The target is a lipoyl-binding domain-containing protein from Bacteroidota.

Target sequence: MKYDILVTEQGEYKTTFSRKYLIRKNYAPLNIKNVISAIPGTIIKLNIALKDEVAEGDVLLELDAMKMHNKILAPMSGIIKSIHVTEGVRVPKNFLMVEFE

Starting binder sequence: SSPEEEARLYEKYYELMTKFLEELKEAKSEKEKEKIIEETIKEFKENAKEAIKAGVTELAEVYMQVMLAISKKNKKLEEMAKKIVKELIKELEQ

Predicted structure:
Amino acid sequence: MKYDILVTEQGEYKTTFSRKYLIRKNYAPLNIKNVISAIPGTIIKLNIALKDEVAEGDVLLELDAMKMHNKILAPMSGIIKSIHVTEGVRVPKNFLMVEFE
Amino acid sequence: SSPEEEARLYEKYYELMTKFLEELKEAKSEKEKEKIIEETIKEFKENAKEAIKAGVTELAEVYMQVMLAISKKNKKLEEMAKKIVKELIKELEQ
Repeated sequence: MKYDILVTEQGEYKTTFSRKYLIRKNYAPLNIKNVISAIPGTIIKLNIALKDEVAEGDVLLELDAMKMHNKILAPMSGIIKSIHVTEGVRVPKNFLMVEFE
Repeated sequence: SSPEEEARLYEKYYELMTKFLEELKEAKSEKEKEKIIEETIKEFKENAKEAIKAGVTELAEVYMQVMLAISKKNKKLEEMAKKIVKELIKELEQ
């Protein structure tokens, strides 16, 4: 089985896709209202629902990645506009998981 | 596929997921919720096929996992989702 190694600012990844394709992959822009996955992982707990009011630092969800349970914290106080994940789902890197109003 | 095509496919998923959760929140009966989940699974099937055709396999896998997750509490819908997932996996292997 043949793999390319893609080196990024976040680390090295095995891939069967061409390096050119992965470099051109559309990442969500940096926006405090957009909660994106920094690494691939599985949603093990979802602490929020639509229209919940949360405080900065509240745990939104827990992600099992790299054999660690990562707590994903609210980057701001506000109201949950959308949720694109559910418990048990494995998400890729740079996936939009939660949006704030 | 182009980066623009991949972006549109992801945006469609976000749109469908938002629609699903909003409809589910406004549903007034368990029968209405069942219908919403069933319709969502069918939409996910078609969009997962589009993602497979475009080579955006990670997105297709997300569609399949969500189908299984949202159907877990209803045996009829769970069997439907499992059948669709098996069909999609065969398409990925081609």

All structures and outcomes described here were predicted by computation, not measured.

The first step, Y13F/Y14V/M17Q, altered the binder's first helix. All three original residues lay against target His84, both tyrosines touched target Phe95, and Tyr13 and Tyr14 hydrogen-bonded to the target backbone at His84 and Leu96, respectively. Predicted affinity fell sharply relative to the starting design, which remained the current lead. The variant could not be placed reliably on the target, perhaps through loss of hydroxyl groups and nonpolar bulk, though no single substitution could be blamed.

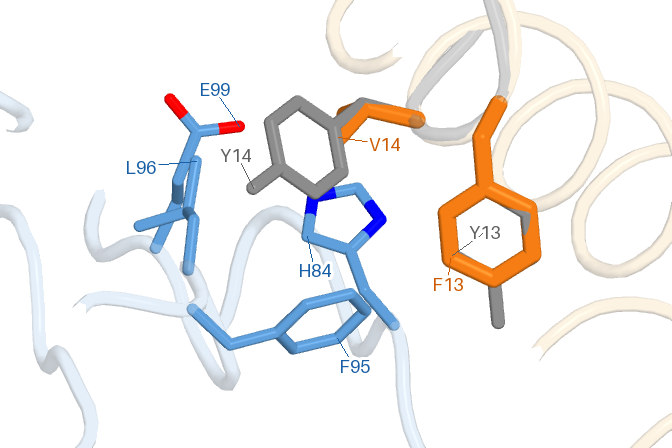
Y13F and Y14V are shown with target His84, Phe95 and Leu96, with old side chains in gray, new ones in orange and target residues in blue. The close-ups each come from a single predicted structure, whose polar contacts are dashed; the description keeps to bonds found in a majority of the models.

Next, V66E replaced a third-helix valine that rested against target Val89. It made predicted binding much weaker, and no dependable pose emerged. A carboxylate is costly to strip of water, and a nonpolar partner probably offered nothing in return.

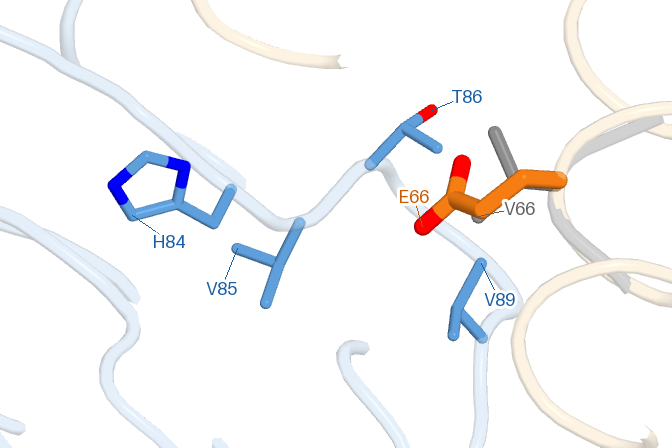
V66E is shown with target His84, Val85, Thr86 and Val89.

Y10W/M17N/Q65R involved both helices. Binder Tyr10 and Met17 had touched target Phe95 and His84, respectively, while binder Gln65 met target Val89 and hydrogen-bonded to the backbone of Arg90. The variant's computed affinity sank far below the lead's, and its placement was uncertain. Arginine may have disrupted the backbone bond, but its effect was not isolated.

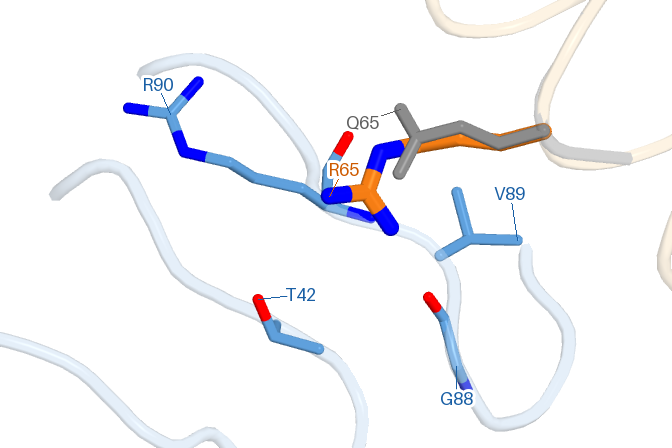
Q65R is shown with target Gly88, Val89 and Arg90.

E58W changed a third-helix glutamate lying against target Pro92. Predicted affinity was severely compromised, and the complex had no well-defined arrangement. Aromatic rings often stack well on proline, but tryptophan may have been too bulky here.

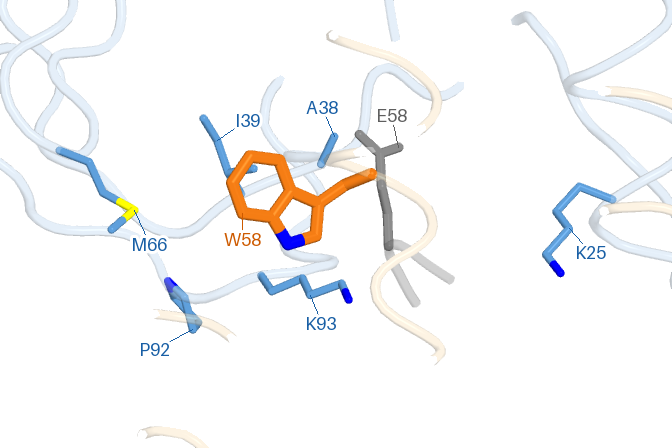
E58W is shown with target residues including Ile39, Pro92 and Lys93.

In P3E/L21H/E79K, only Leu21, on the first helix, had held steady contacts, with target Leu50 and Ile83. Modelled affinity decreased against the lead. The binder shifted, and its His21 kept the Leu50 contact while hydrogen-bonding to the Ile83 backbone. That bond may have been a poor trade for nonpolar packing, although the other substitutions could have contributed.

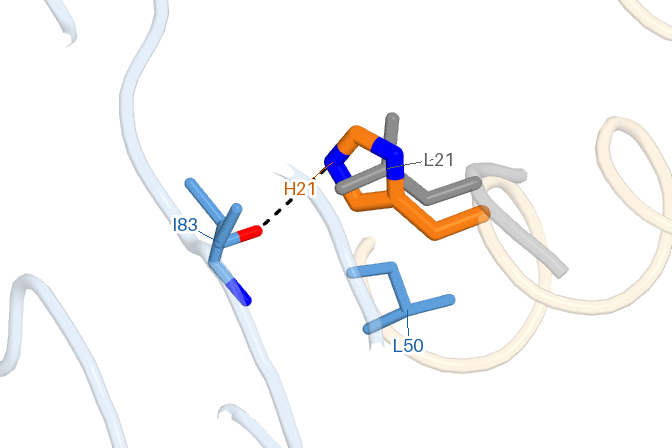
L21H is shown with target Leu50 and Ile83.

V66P returned to the binder valine facing target Val89. It made predicted binding far weaker, leaving no credible pose. Proline lacks the amide hydrogen needed within a helix and probably distorted this one.

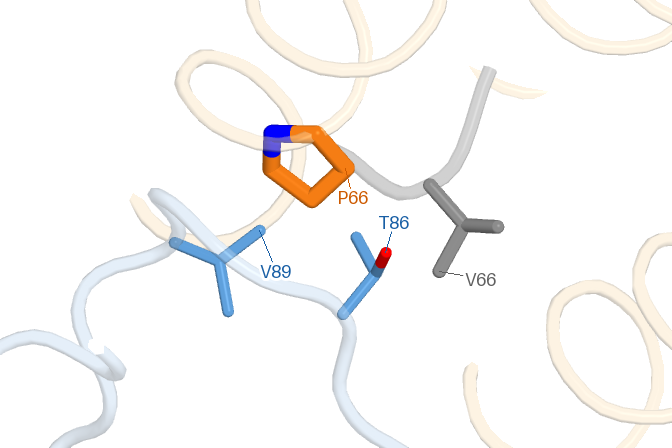
V66P is shown with target Thr86 and Val89.

T18Q/V62E/Q65V replaced Thr18, which grazed target Ser82 and His84; Val62, which sat against target Phe95; and Gln65, the partner of target Val89 and Arg90. Expected affinity dropped far below the lead's, and the binding mode was unresolved. Charge beside Phe95 and valine's inability to form a side-chain hydrogen bond were both plausible causes.

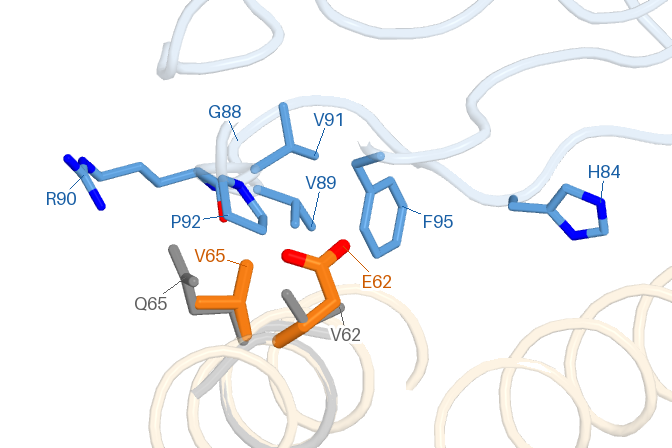
V62E and Q65V are shown with target residues including Val89, Arg90 and Phe95.

V66M put a longer nonpolar side chain in place of the valine touching target Val89. Predicted affinity was badly compromised, with no reliable pose. Together with the glutamate and proline results, this suggested that the site needed valine's compact shape as well as its hydrophobicity.

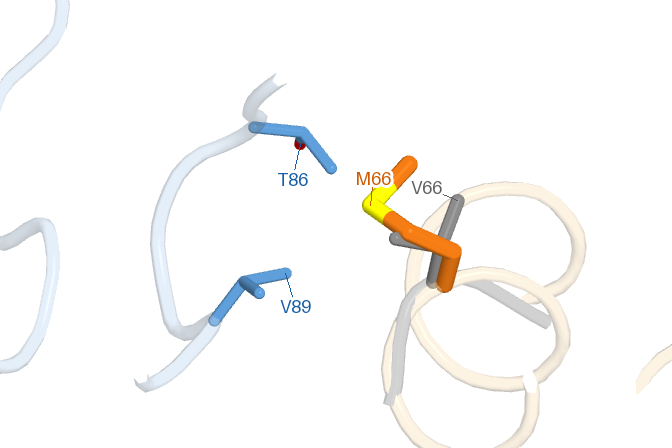
V66M is shown with target Thr86 and Val89.

Y14F removed only the hydroxyl of binder Tyr14, a residue that touched target His84, Phe95 and Leu96 and bonded to the Leu96 backbone. Computed affinity decreased steeply, and the binder could no longer be positioned with confidence. Since the ring was retained, the hydrogen bond was probably an important anchor.

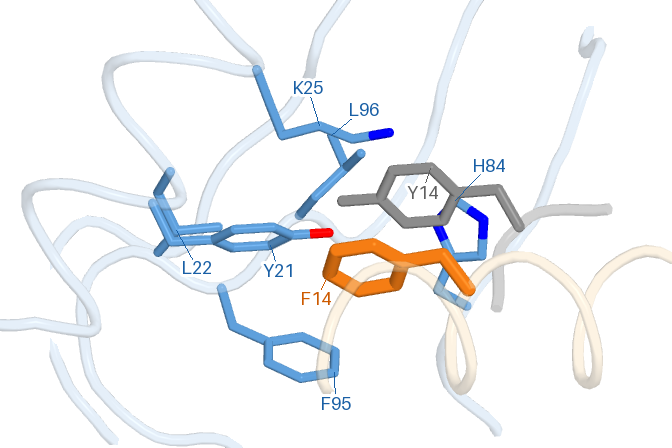
Y14F is shown with target residues including His84, Phe95 and Leu96.

Y10I exchanged a first-helix ring that leaned on target Phe95 for a branched aliphatic group. It weakened predicted binding. The pose moved and binder Ile10 found no lasting contact, suggesting that tyrosine's reach and flat face suited Phe95 better.

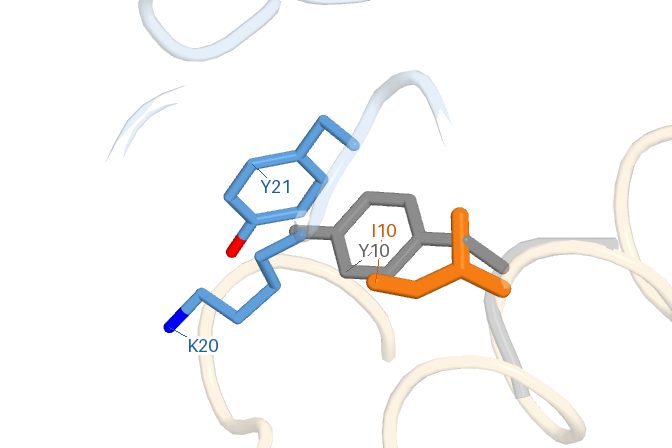
Y10I is shown with target Lys20 and Tyr21.

E61Y replaced a third-helix glutamate that had no consistent contact with the target. The variant's predicted affinity rose above that of the starting design, and it became the current lead. The pose shifted, but binder Tyr61 made no steady contact either, so its contacts did not explain the gain.

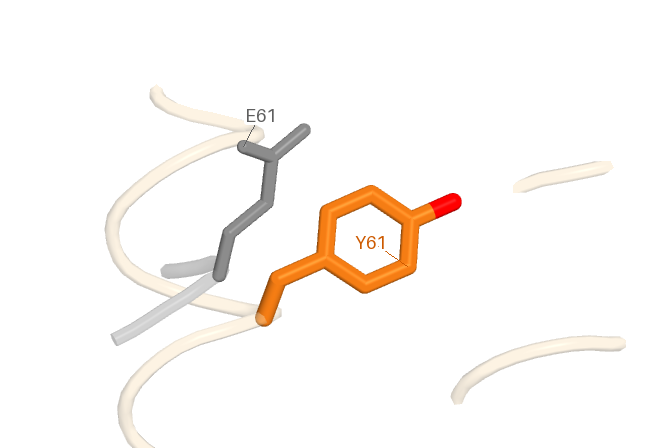
E61Y is shown with no target residue near enough to be drawn.

On this background, M17H/Q65D/V66F changed the binder residues touching target His84, Val89 and Arg90. Modelled affinity was heavily compromised, and no trustworthy pose was found. Aspartate may have failed to keep the bond to the Arg90 backbone, and phenylalanine may have crowded Val89, but the effects could not be separated.

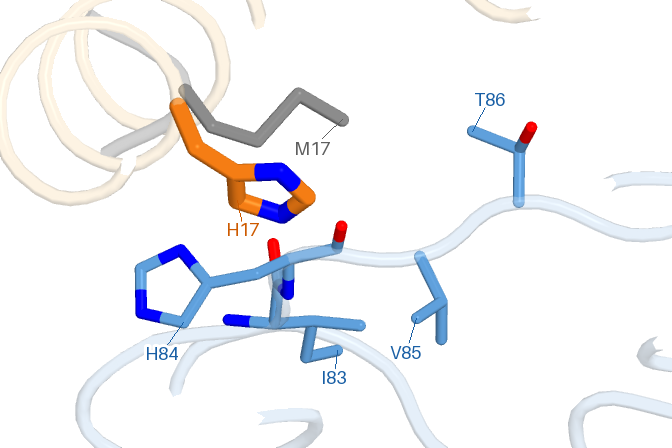
M17H is shown with target Ile83, His84, Val85 and Thr86.

K25R altered a first-helix lysine that lay alongside target Lys51. Predicted affinity increased, and the substitution joined E61Y in the current lead. Binder Arg25 touched target Leu50 as well as Lys51. With the charge unchanged, the benefit probably came from arginine's longer reach and broader surface.

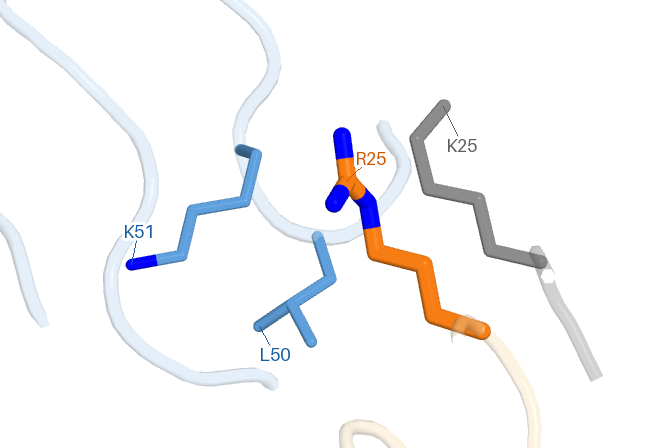
K25R is shown with target Leu50 and Lys51.

M17F/V56E/K82Q replaced the methionine against target His84, along with a loop valine and a fourth-helix lysine that lacked steady contacts. It made predicted binding stronger, and all three substitutions were carried forward. Binder Phe17 spread across target Ile83, His84 and Val85, while the other two positions stayed unengaged. The wider packing was a plausible cause, although this step did not isolate it.

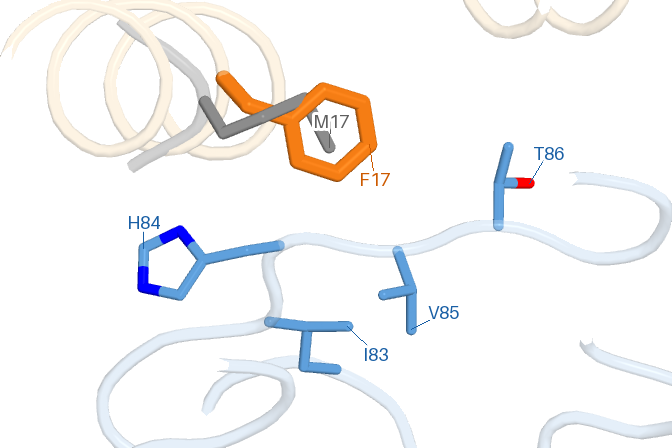
M17F is shown with target Ile83, His84, Val85 and Thr86.

F17T then swapped the ring covering target Ile83, His84 and Val85 for a small polar group. Expected affinity slipped below the current lead's. In a shifted pose, binder Thr17 and Thr18 hydrogen-bonded to target His84 and Ser82, respectively, while binder Leu21 lost touch with target Leu50. The new bonds apparently did not repay the lost packing.

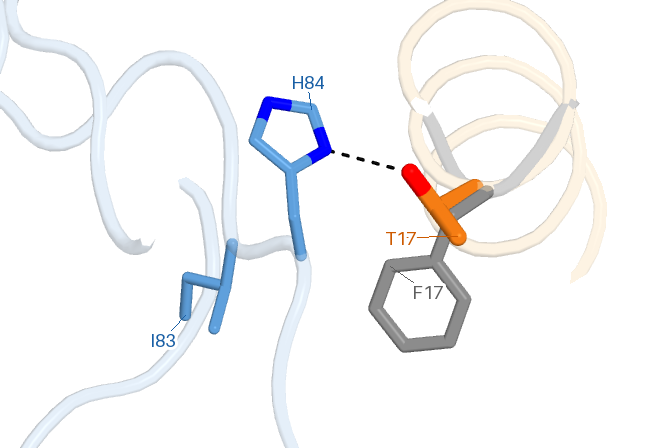
F17T is shown with target Ile83 and His84.

F17A/T18Q/V62Y changed the same ring, the threonine that brushed target Ser82 and His84, and the valine against target Phe95. Predicted affinity was greatly compromised, and the pose was indeterminate. A gap at binder position 17 and crowding at 62 could each have contributed.

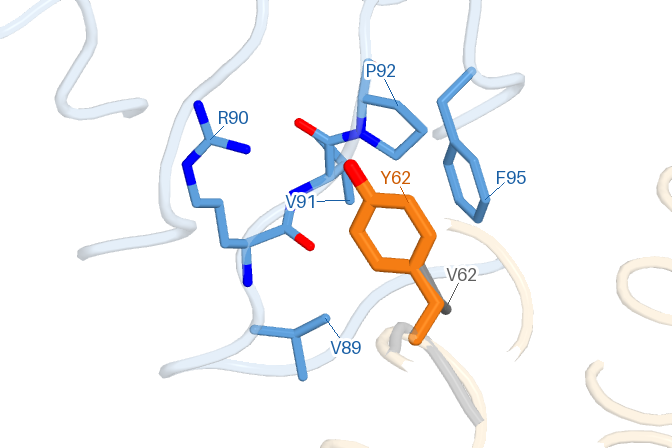
V62Y is shown with target residues including Val89, Pro92 and Phe95.

Y14M/Q65L/A69G replaced the residues bonded to the target backbone at Leu96 and Arg90, plus a third-helix alanine in faint contact with target Thr86 and Glu87. Computed affinity decreased sharply from the lead's, with no convincing pose. Loss of the backbone bonds was a likely reason, and glycine may also have loosened the helix.

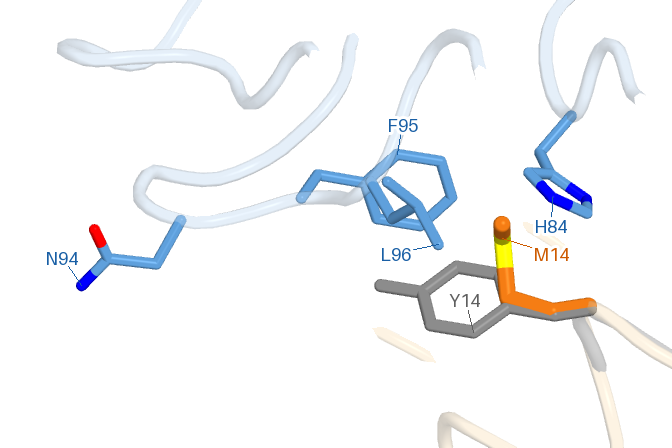
Y14M is shown with target His84, Asn94, Phe95 and Leu96.

The best design overall carried M17F/K25R/V56E/E61Y/K82Q. It had a confidently modelled interface and was predicted to bind far better than the starting design.

Final binder sequence: SSPEEEARLYEKYYELFTKFLEELREAKSEKEKEKIIEETIKEFKENAKEAIKAGETELAYVYMQVMLAISKKNKKLEEMAQKIVKELIKELEQ

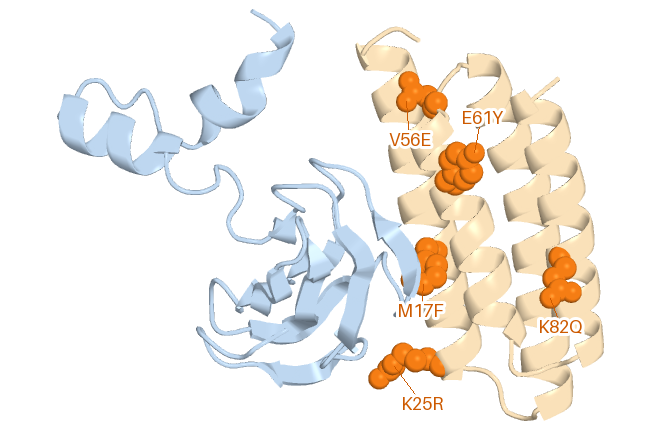
The final complex is shown with the target in pale blue, the binder in pale orange and side chains that differ from the start as orange spheres.

For this target, the predictions favored aromatic side chains along the binder's first helix: Tyr10, Tyr13 and Tyr14 around target Phe95, and Phe17 across target Ile83, His84 and Val85. Farther along, they favored nonpolar Leu21 against target Leu50 and Ile83, and Arg25 beside target Lys51, although the arginine's contact with Leu50 did not persist in the final model. On the third helix, the preferred design kept compact valines at 62 and 66, facing target Phe95 and Val89, and Glu58 against target Pro92. Tyrosine at binder position 61 helped for reasons that remained unclear.

Binder Tyr13, Tyr14 and Gln65 supplied hydrogen bonds to the target backbone. The evidence was firmest for the Tyr14 hydroxyl, since positions 13 and 65, like 21 and 62, changed only alongside others. The predictions disfavored removing that hydroxyl, trading the rings at 10 or 17 for smaller groups, placing tryptophan at 58, and introducing charge, proline or extra length at 66. New hydrogen bonds gained at the expense of nonpolar packing did not improve predicted binding.